# Minibinder interface with an Amycolatopsis ester cyclase

Target, an ester cyclase from Amycolatopsis: MPTTRETVERFYAELFNGRRFDLIDELLTPDAVNHGPTDEPAREAVAGADRIVHESFSDAVLHVDDILVDGDKAAVRWTMTGTHDGDFLGTPATGKAIRMGATVVFGLRDGRIAELWPQLDFHGLIRQVTGA

Starting design, a minibinder of 66 residues: SRVRELLEELAQEGGFLASLFQAIIEYILEEIGPEDEELAERQAERAVELYHEYRREFREFVRERQ

A model of the two together, with the target as the first chain:
């Protein structure tokens, strides 16, 4: 059984940064939930985020800054860096360097991610790619 | 229009994908629109097309792995 820290570390290092989307079945429960204003399937949210990030910022790297673990819960603070070298949701590439911070709380079940509570600064990211 | 209809839909959904697209479309209309209405409409419509494409693909991705 992987530890909470091991699962979360692999989620960022291997699934996102390593482009290993096949790991979704290993790292997330089938019923994993992403908690926003309404609940939604985490597998869909993760797949979407990963696709969009790498199409828009082909050199994107998600730097895990902190991992705090208590039992089957983890809080992760990360910083993503990259270059706006592709289309971002209709906005043509600008060549600008980007940086986006986030904090995500994870809940695990049986060594796999079952819940996420992300707080992402995507408005900050939008301002960087659109010229602010 | 398709853009206005999508914004109303996105405001009610509240998920990650919906929230991201709502934010970028609102920015396009508010910041680009006053300077170049035609460009803003084209970019917003492109965003709408991308939203539907991504949502369809990601739902299929999840379904295939269950």
């Amino acid at each position: 059984m992987p530890t909470t820290r091991e699962t979360v570390e692999r989620f960022y290092a291997e699934l996102f940064n390593g482009r290993r989307f096949d790991l979704i079945d290993e790292l997330l429960t089938p019923d994993a939930v992403n908690h926003g204003p309404t609940d939604e399937p985490a597998r869909e949210a993760v797949a979407g985020a990963d696709r969009i990030v790498h199409e828009s910022f082909s050199d994107a790297v998600l730097h895990v800054d902190d991992i705090l673990v208590d039992g089957d819960k983890a809080a992760v603070r990360w910083t993503m860096t990259g270059t706006h070298d592709g289309d971002f949701l209709g906005t043509p590439a600008t060549g600008k360097a980007i940086r986006m911070g986030a904090t995500v709380v994870f809940g695990l079940r049986d060594g796999r991610i079952a819940e996420l509570w992300p707080q992402l600064d995507f408005h900050g990211l939008i301002r960087q790619v659109t010229g602010a | 229009s398709r853009v206005r209809e999508l914004l109303e839909e996105l405001a009610q959904e509240g998920g990650f994908l919906a929230s991201l697209f709502q934010a970028i479309i609102e920015y396009i209309l508010e910041e680009i629109g006053p300077e170049d209405e035609e460009l803003a409409e084209r970019q917003a419509e492109r965003a709408v097309e991308l939203y539907h494409e991504y949502r369809r693909e990601f739902r299929e991705f999840v379904r295939e792995r269950q």

The starting binder meets the target through its second and third helices. Helix 2 lies against a hydrophobic surface formed by target Leu89, in a loop, and Phe122 and Ile126, in a helix. Helix 3 follows the target helix carrying Glu44, Ala47, Gly48 and Arg51. All structures and effects described here are computed predictions, and none has been checked by experiment.

Each variant is made from the baseline, meaning the best design so far, and compared with it. Substitutions are always in the binder.

## The contact faces of helices 2 and 3

The variant with Phe21→Tyr, Ala23→Gln, Ile24→Phe and Phe58→Val is predicted to associate with the target more readily than the starting design. Gln23 rests against target Phe122, where alanine only grazed target His123 and Ile126. Tyr21 and Phe24 keep their predecessors' partners. Val58 stays on target Ala47 but exchanges Gly48 and Arg51 for Glu44. Elsewhere, binder Leu17 gains target Gly48 and Ile52, while binder Glu57 loses its salt bridge to target Arg51. Helix 2 may be seated more closely, though no single substitution can take the credit. All four are carried forward.

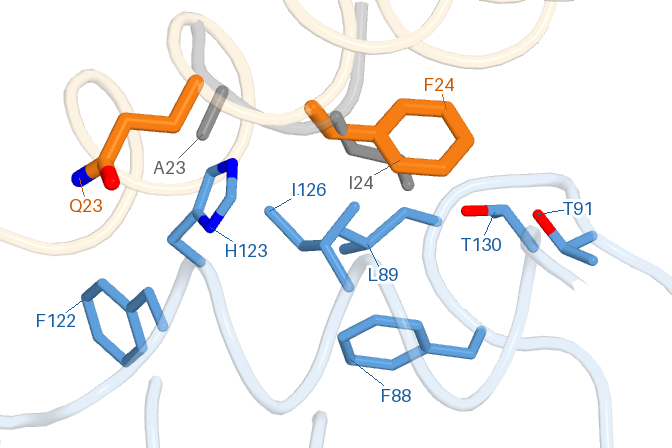
Ile24→Phe and Ala23→Gln near target Leu89, Phe122 and Ile126, with old side chains in gray, new ones in orange and target residues in blue. Here and below, any dashes link polar atoms that lie close in one sampled model; the text goes by what most predictions agree on, which may be fewer bonds.

With Phe16→Leu, Leu20→Lys, Phe24→Pro and Leu50→Phe, the binder is expected to bind far less avidly, and it cannot be placed reliably on the target. In the baseline, Phe16 touches target Ala45, Ala49 and Phe122, and the other three positions all meet target Leu89. Lysine brings a charge to this nonpolar surface and proline tends to break a helix, so either could upset the fit. The baseline stands.

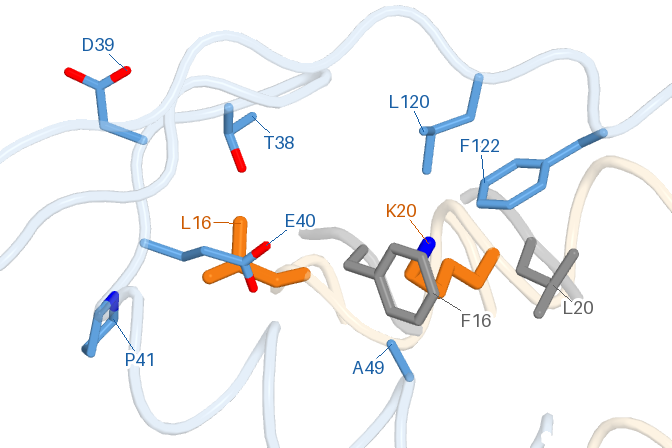
Phe16→Leu and Leu20→Lys, overlaid on the baseline's pose near target Glu40, Ala49, Leu120 and Phe122.

## Around the target's Leu89 loop and Arg51 helix

According to the prediction, Ala11→His, Ala18→Gly and Arg46→Lys make the binder better at holding the target. Positions 11 and 18 have no lasting target contact before or after, and Lys46 only brushes target Gly90, where arginine lay against it. Farther away, binder Phe16 and Val58 gain target Gly48, binder Glu57 recovers its salt bridge to target Arg51, and binder Arg65 loses its own to target Asp25. The substituted residues' contacts do not explain the gain, which may be indirect. All three substitutions join the baseline.

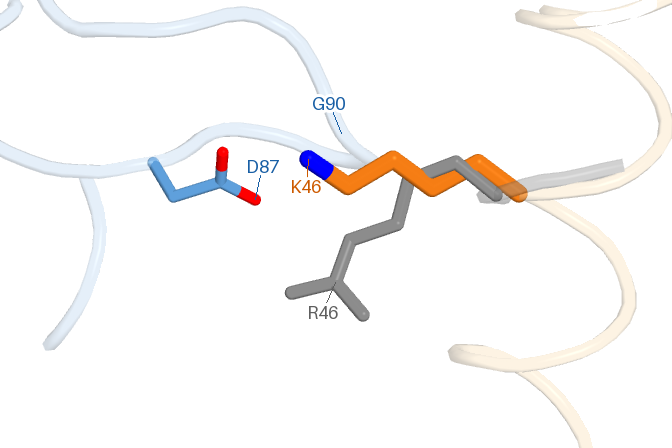
Arg46→Lys beside target Asp87 and Gly90.

The variant with Leu17→Val, Tyr21→Phe, Phe24→Arg and Lys46→Glu is modelled as associating less readily than the baseline. Val17 and binder Phe21 retain the earlier contacts, and Glu46 makes no stable one. Arg24 hydrogen-bonds to target Thr91 and the Leu89 backbone, but gives up the phenyl ring's contact with target Ile126 and Thr130. The new polar bonds may not repay that lost packing. The variant is dropped.

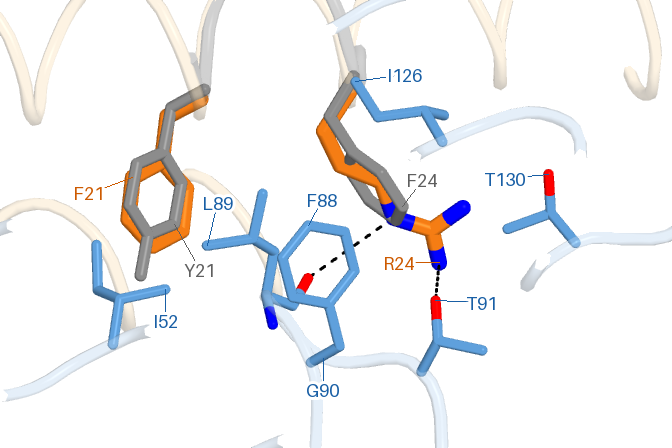
Phe24→Arg and Tyr21→Phe among target Ile52, Leu89, Thr91 and Ile126.

With Tyr54→Ala alone, the prediction is that the binder may well bind more avidly. The tyrosine, in helix 3, lay against target Ile52 and Glu55 and hydrogen-bonded to the latter. Alanine touches target Arg51 instead, and binder Tyr21 now reaches target Ile52. Removing the ring plausibly lets its neighbours settle against the target helix, and the lost hydrogen bond appears dispensable. Ala54 is carried forward.

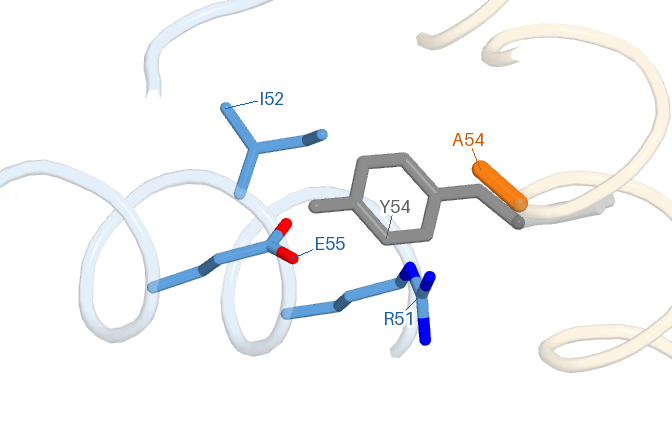
Tyr54→Ala next to target Arg51, Ile52 and Glu55.

According to the prediction, Gln23→Ala, Phe24→Tyr and Ala54→His leave the binder about as good at holding the target as before. Ala23 largely lets go of target Phe122. Tyr24 keeps target Leu89 and Ile126, loses Thr130, and adds Phe88 and a hydrogen bond to Thr91. His54 contacts target Ile52 and Glu55 much as tyrosine did, and binder Tyr21 comes away from target Ile52. Gains and losses may cancel, and the baseline is retained.

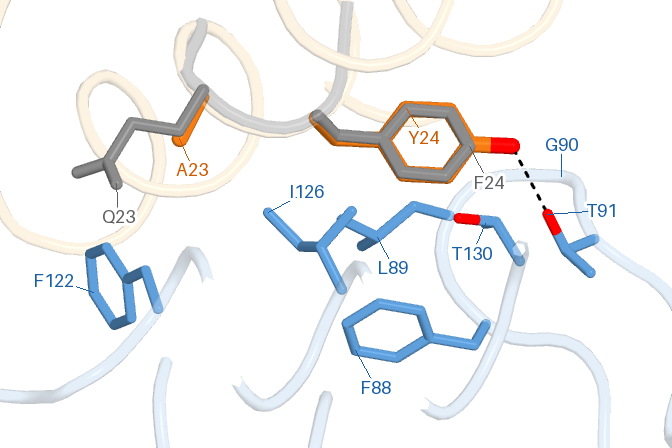
Phe24→Tyr and Gln23→Ala with target Phe88, Leu89, Thr91, Phe122 and Ile126.

## Helix 1

The Gln12→Glu variant is predicted to associate about as readily as the baseline. Neither side chain makes a persistent target contact, so the added negative charge probably has little to act on. The substitution is not kept.

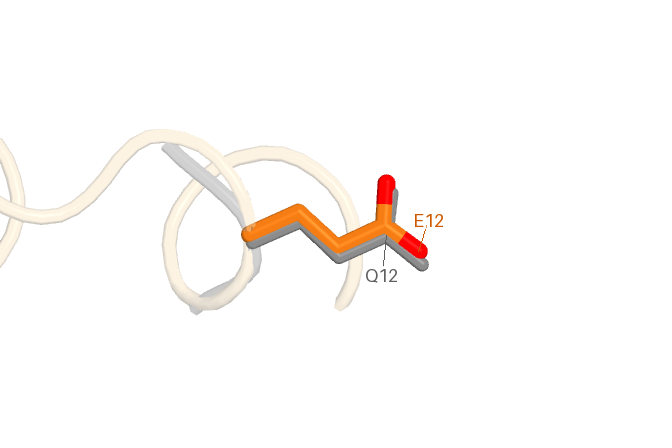
Gln12→Glu, with no target residue near enough to be drawn.

## Helix 3 and the loop before helix 2

With Tyr21→Gln, Leu50→Tyr and Val58→Trp, the binder is computed to bind far less avidly. Gln21 hydrogen-bonds to the backbone of target Leu89 but leaves Ile52, while Tyr50 extends from target Leu89 to Gly90. Trp58 touches only target Gly48, whereas valine also met Glu44 and Ala47. Binder Phe16 loses target Leu120 and Phe122, and binder Leu17 loses target Gly48. These wider losses suggest that bulk on helix 3 props helix 2 out of position. The baseline is unchanged.

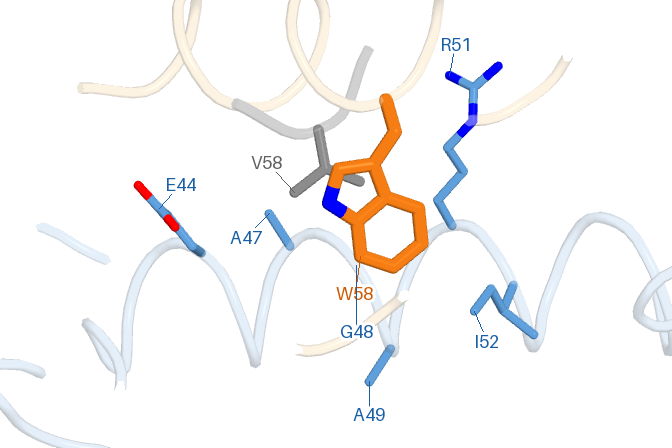
Val58→Trp facing target Glu44, Ala47, Gly48 and Arg51.

According to the prediction, Gly15→Lys, Phe16→Thr and Val62→Tyr make the binder much worse at holding the target. Lys15 leans on target Glu40 and lacks glycine's backbone hydrogen bond to target Thr38, which binder Gly14 takes over. Thr16 keeps target Phe122 and adds hydrogen bonds to Asn34 and Glu40, but no longer covers Ala45, Gly48, Ala49 or Leu120. Tyr62 bonds to the backbone of target Arg43, while binder Arg59 loses its salt bridge to target Glu44. Extra hydrogen bonds seem a poor exchange for an aromatic ring filling a nonpolar pocket. None of the three is kept.

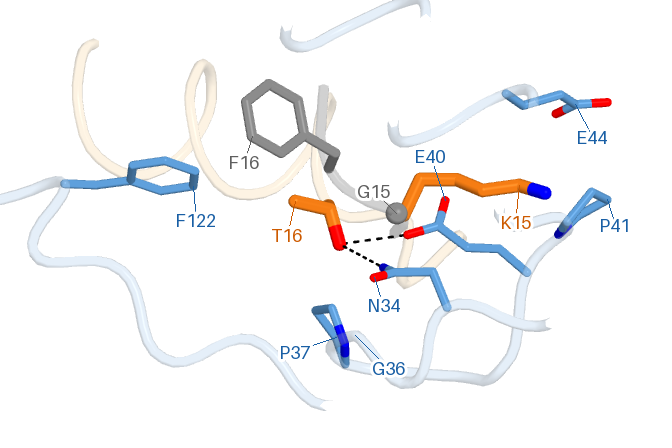
Phe16→Thr and Gly15→Lys near target Asn34, Pro37, Glu40 and Phe122.

The variant with Gly15→Ala, Ile28→Val, Leu50→Gly and Phe61→Tyr is expected to associate far less readily than the baseline. The hydrogen bond to target Thr38 again passes to binder Gly14, and Val28 loses a faint contact with target Thr130. Gly50 has no side chain to reach target Leu89, and Tyr61 keeps target Phe21 but not Ala47. Binder Phe16 and Leu17 also part from target Gly48. Glycine may both leave a gap and loosen helix 3, although its effect is not isolated. The baseline stands.

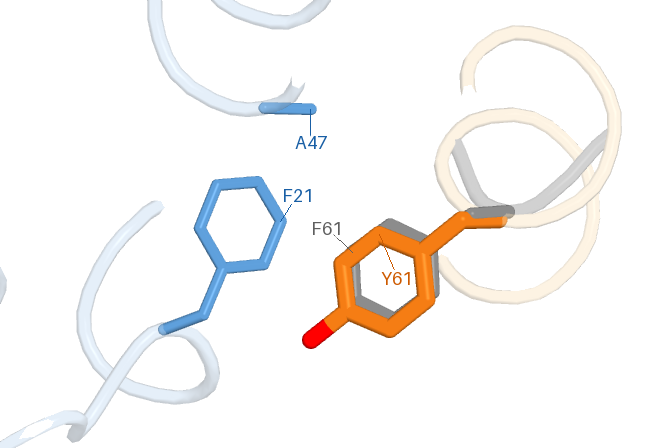
Phe61→Tyr beside target Phe21 and Ala47.

With Leu50→Phe alone, the binder is predicted to bind less avidly. The ring keeps leucine's contact with target Leu89 and spreads onto Asp87 and Gly90. Binder Tyr27 gains target Ala132, but binder Glu57 now lies near the like charge of target Glu55. That repulsion, or a poor match between the ring and the polar edge of the loop, could outweigh the added contact. Leu50 stays.

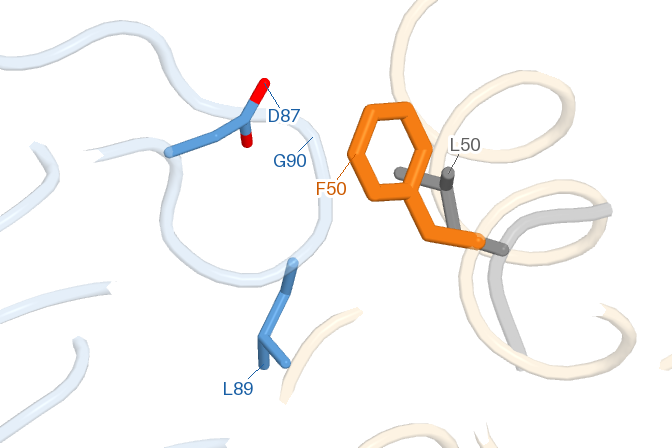
Leu50→Phe at target Asp87, Leu89 and Gly90.

## The surface around target Phe122 and Ile126

According to the prediction, Phe24→Gly, Tyr27→Phe, Leu50→Phe and Ala54→Leu make the binder far worse at holding the target. Gly24 scarcely reaches target Leu89 and Ile126, and neither it nor Phe27 retains target Thr130. Phe50 meets target Asp87 in place of Leu89. Leu54 adds target Ile52, which binder Leu20 loses. Stripping the ring from the middle of helix 2 probably compounds the cost already seen for Phe50. The variant is set aside.

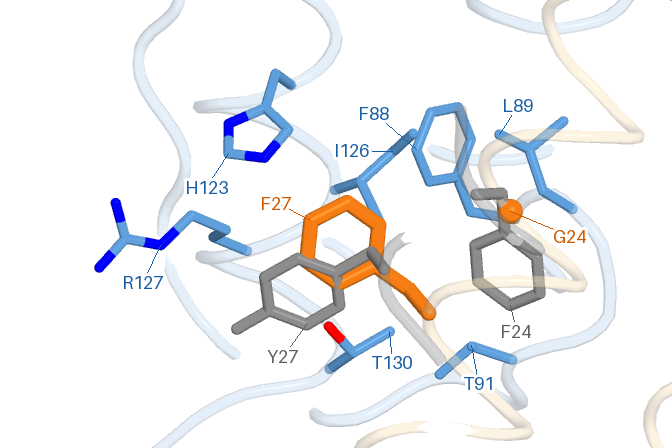
Tyr27→Phe and Phe24→Gly with target Leu89, His123, Ile126, Arg127 and Thr130.

The variant with Phe16→Val, Leu20→Ala, Val58→Phe and Arg59→Asp is modelled as associating less readily than the baseline. Val16 preserves the backbone hydrogen bond to target Glu40 but falls short of Leu120 and Phe122. Ala20 keeps target Phe122 and loses Ile52 and Leu89. Phe58 has the same partners as valine, while Asp59 cannot form arginine's salt bridge to target Glu44. Thinner hydrophobic packing and the missing charge pair are both plausible causes. The baseline is retained.

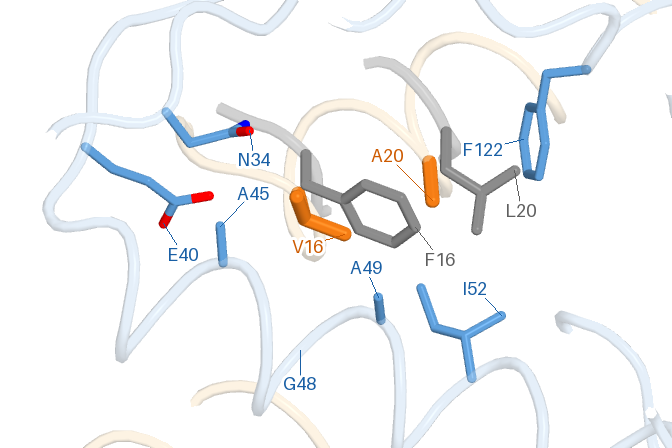
Phe16→Val and Leu20→Ala among target Glu40, Ala45, Ala49, Ile52 and Phe122.

With Gly14→Lys, Leu20→Met and Gln23→Ala, the modelled binder may well bind less avidly. Lys14 makes fuller contact with target Thr38 than glycine did. Met20 holds target Leu89 and Phe122 but trades Ile52 for Phe88, and Ala23 touches target His123 instead of Phe122. Binder Tyr27 loses target His123 and gains a hydrogen bond to Thr130. Branched leucine may span this surface better than flexible methionine, though the other changes could contribute. Nothing is carried forward.

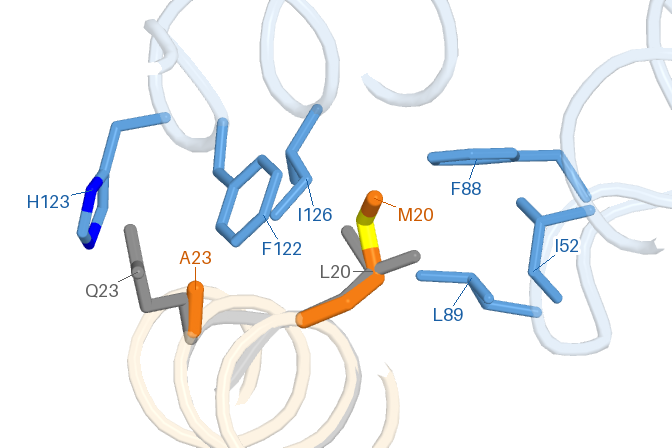
Leu20→Met and Gln23→Ala near target Ile52, Phe88, Leu89, Phe122 and His123.

According to the prediction, Phe16→His, Leu20→Glu, Phe24→Trp and Tyr27→Arg make the binder much worse at holding the target. No dependable bound arrangement emerges, so new contacts cannot be assigned. The replaced residues cover a largely nonpolar strip from target Ala45 through Phe122 to Ile126, where burying charged or polar groups would presumably be costly. The baseline is unchanged.

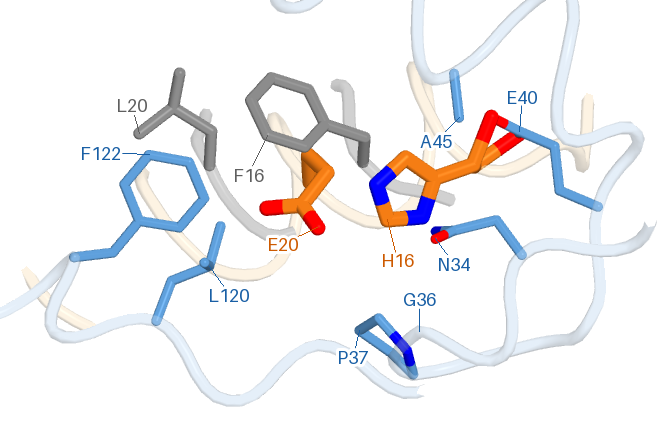
Phe16→His and Leu20→Glu with target Asn34, Glu40, Ala45, Leu120 and Phe122.

## The helix carrying target Glu44

The variant with Tyr21→Phe, Gln23→Ala, Val58→Phe and Val62→Leu is predicted to associate far less readily than the baseline. Binder Phe21 keeps tyrosine's partners, but Ala23 only skims target Phe122. Phe58 loses target Gly48, and Leu62 loses target Arg43. Binder Ala54 also leaves target Arg51, and the salt bridge from binder Arg59 to target Glu44 breaks. Larger side chains may lift helix 3 away, but Phe58 kept its contacts in an earlier variant, so the combination probably matters. This variant is not adopted.

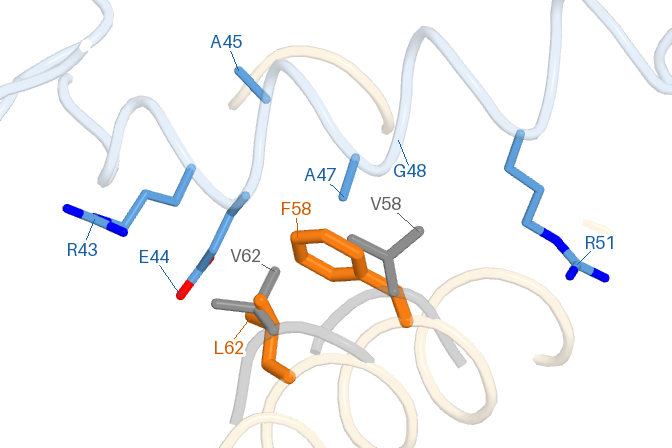
Val58→Phe and Val62→Leu along target Arg43, Glu44, Ala47, Gly48 and Arg51.

## The whole interface

The best design overall is the baseline established by Tyr54→Ala, which also carries Ala11→His, Ala18→Gly, Phe21→Tyr, Ala23→Gln, Ile24→Phe, Arg46→Lys and Phe58→Val. It is predicted to bind far better than the starting design, and its interface is modelled with confidence.

Final design: SRVRELLEELHQEGGFLGSLYQQFIEYILEEIGPEDEELAERQAEKAVELYHEARREVREFVRERQ

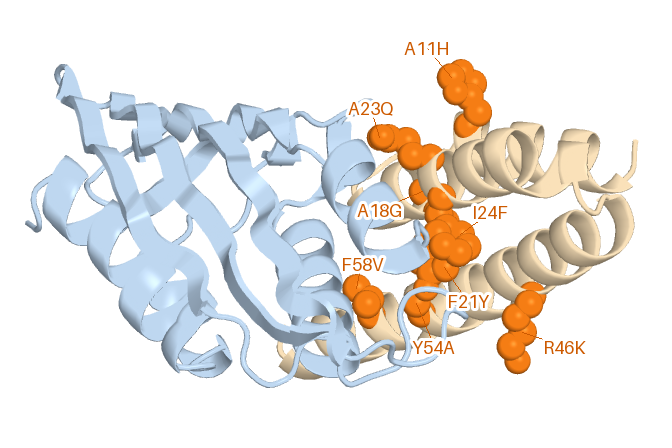
The whole final complex, with the target in pale blue, the binder in pale orange and side chains that differ from the start as orange spheres.

The predictions favor a continuous hydrophobic face on binder helix 2. Phe16 fills the pocket lined by target Ala45, Gly48, Ala49, Leu120 and Phe122, with binder Leu17 alongside. Leu20 and Tyr21 bridge target Ile52 and Leu89, Gln23 reaches target Phe122, and aromatic rings at 24 and 27 cover target Ile126 and Thr130. The backbone of binder Gly15 and Phe16 adds hydrogen bonds to target Thr38 and Glu40.

On helix 3, they favor compact side chains: leucine over phenylalanine at 50, alanine over tyrosine at 54, and valine at 58 and 62. Around these, binder Phe61 covers target Phe21 and Ala47, and binder Glu57 and Arg59 pair with target Arg51 and Glu44. Only the preferences at 50 and 54 rest on single substitutions, and the others are inferred from combined changes and modelled contacts.

The predictions disfavor variants that put charges or much smaller residues on the hydrophobic face of helix 2, glycine or proline at helical contact positions, or extra bulk at 50, 58 and 62. Against this target, they tend to favor keeping well-fitted nonpolar packing over trading it for new hydrogen bonds.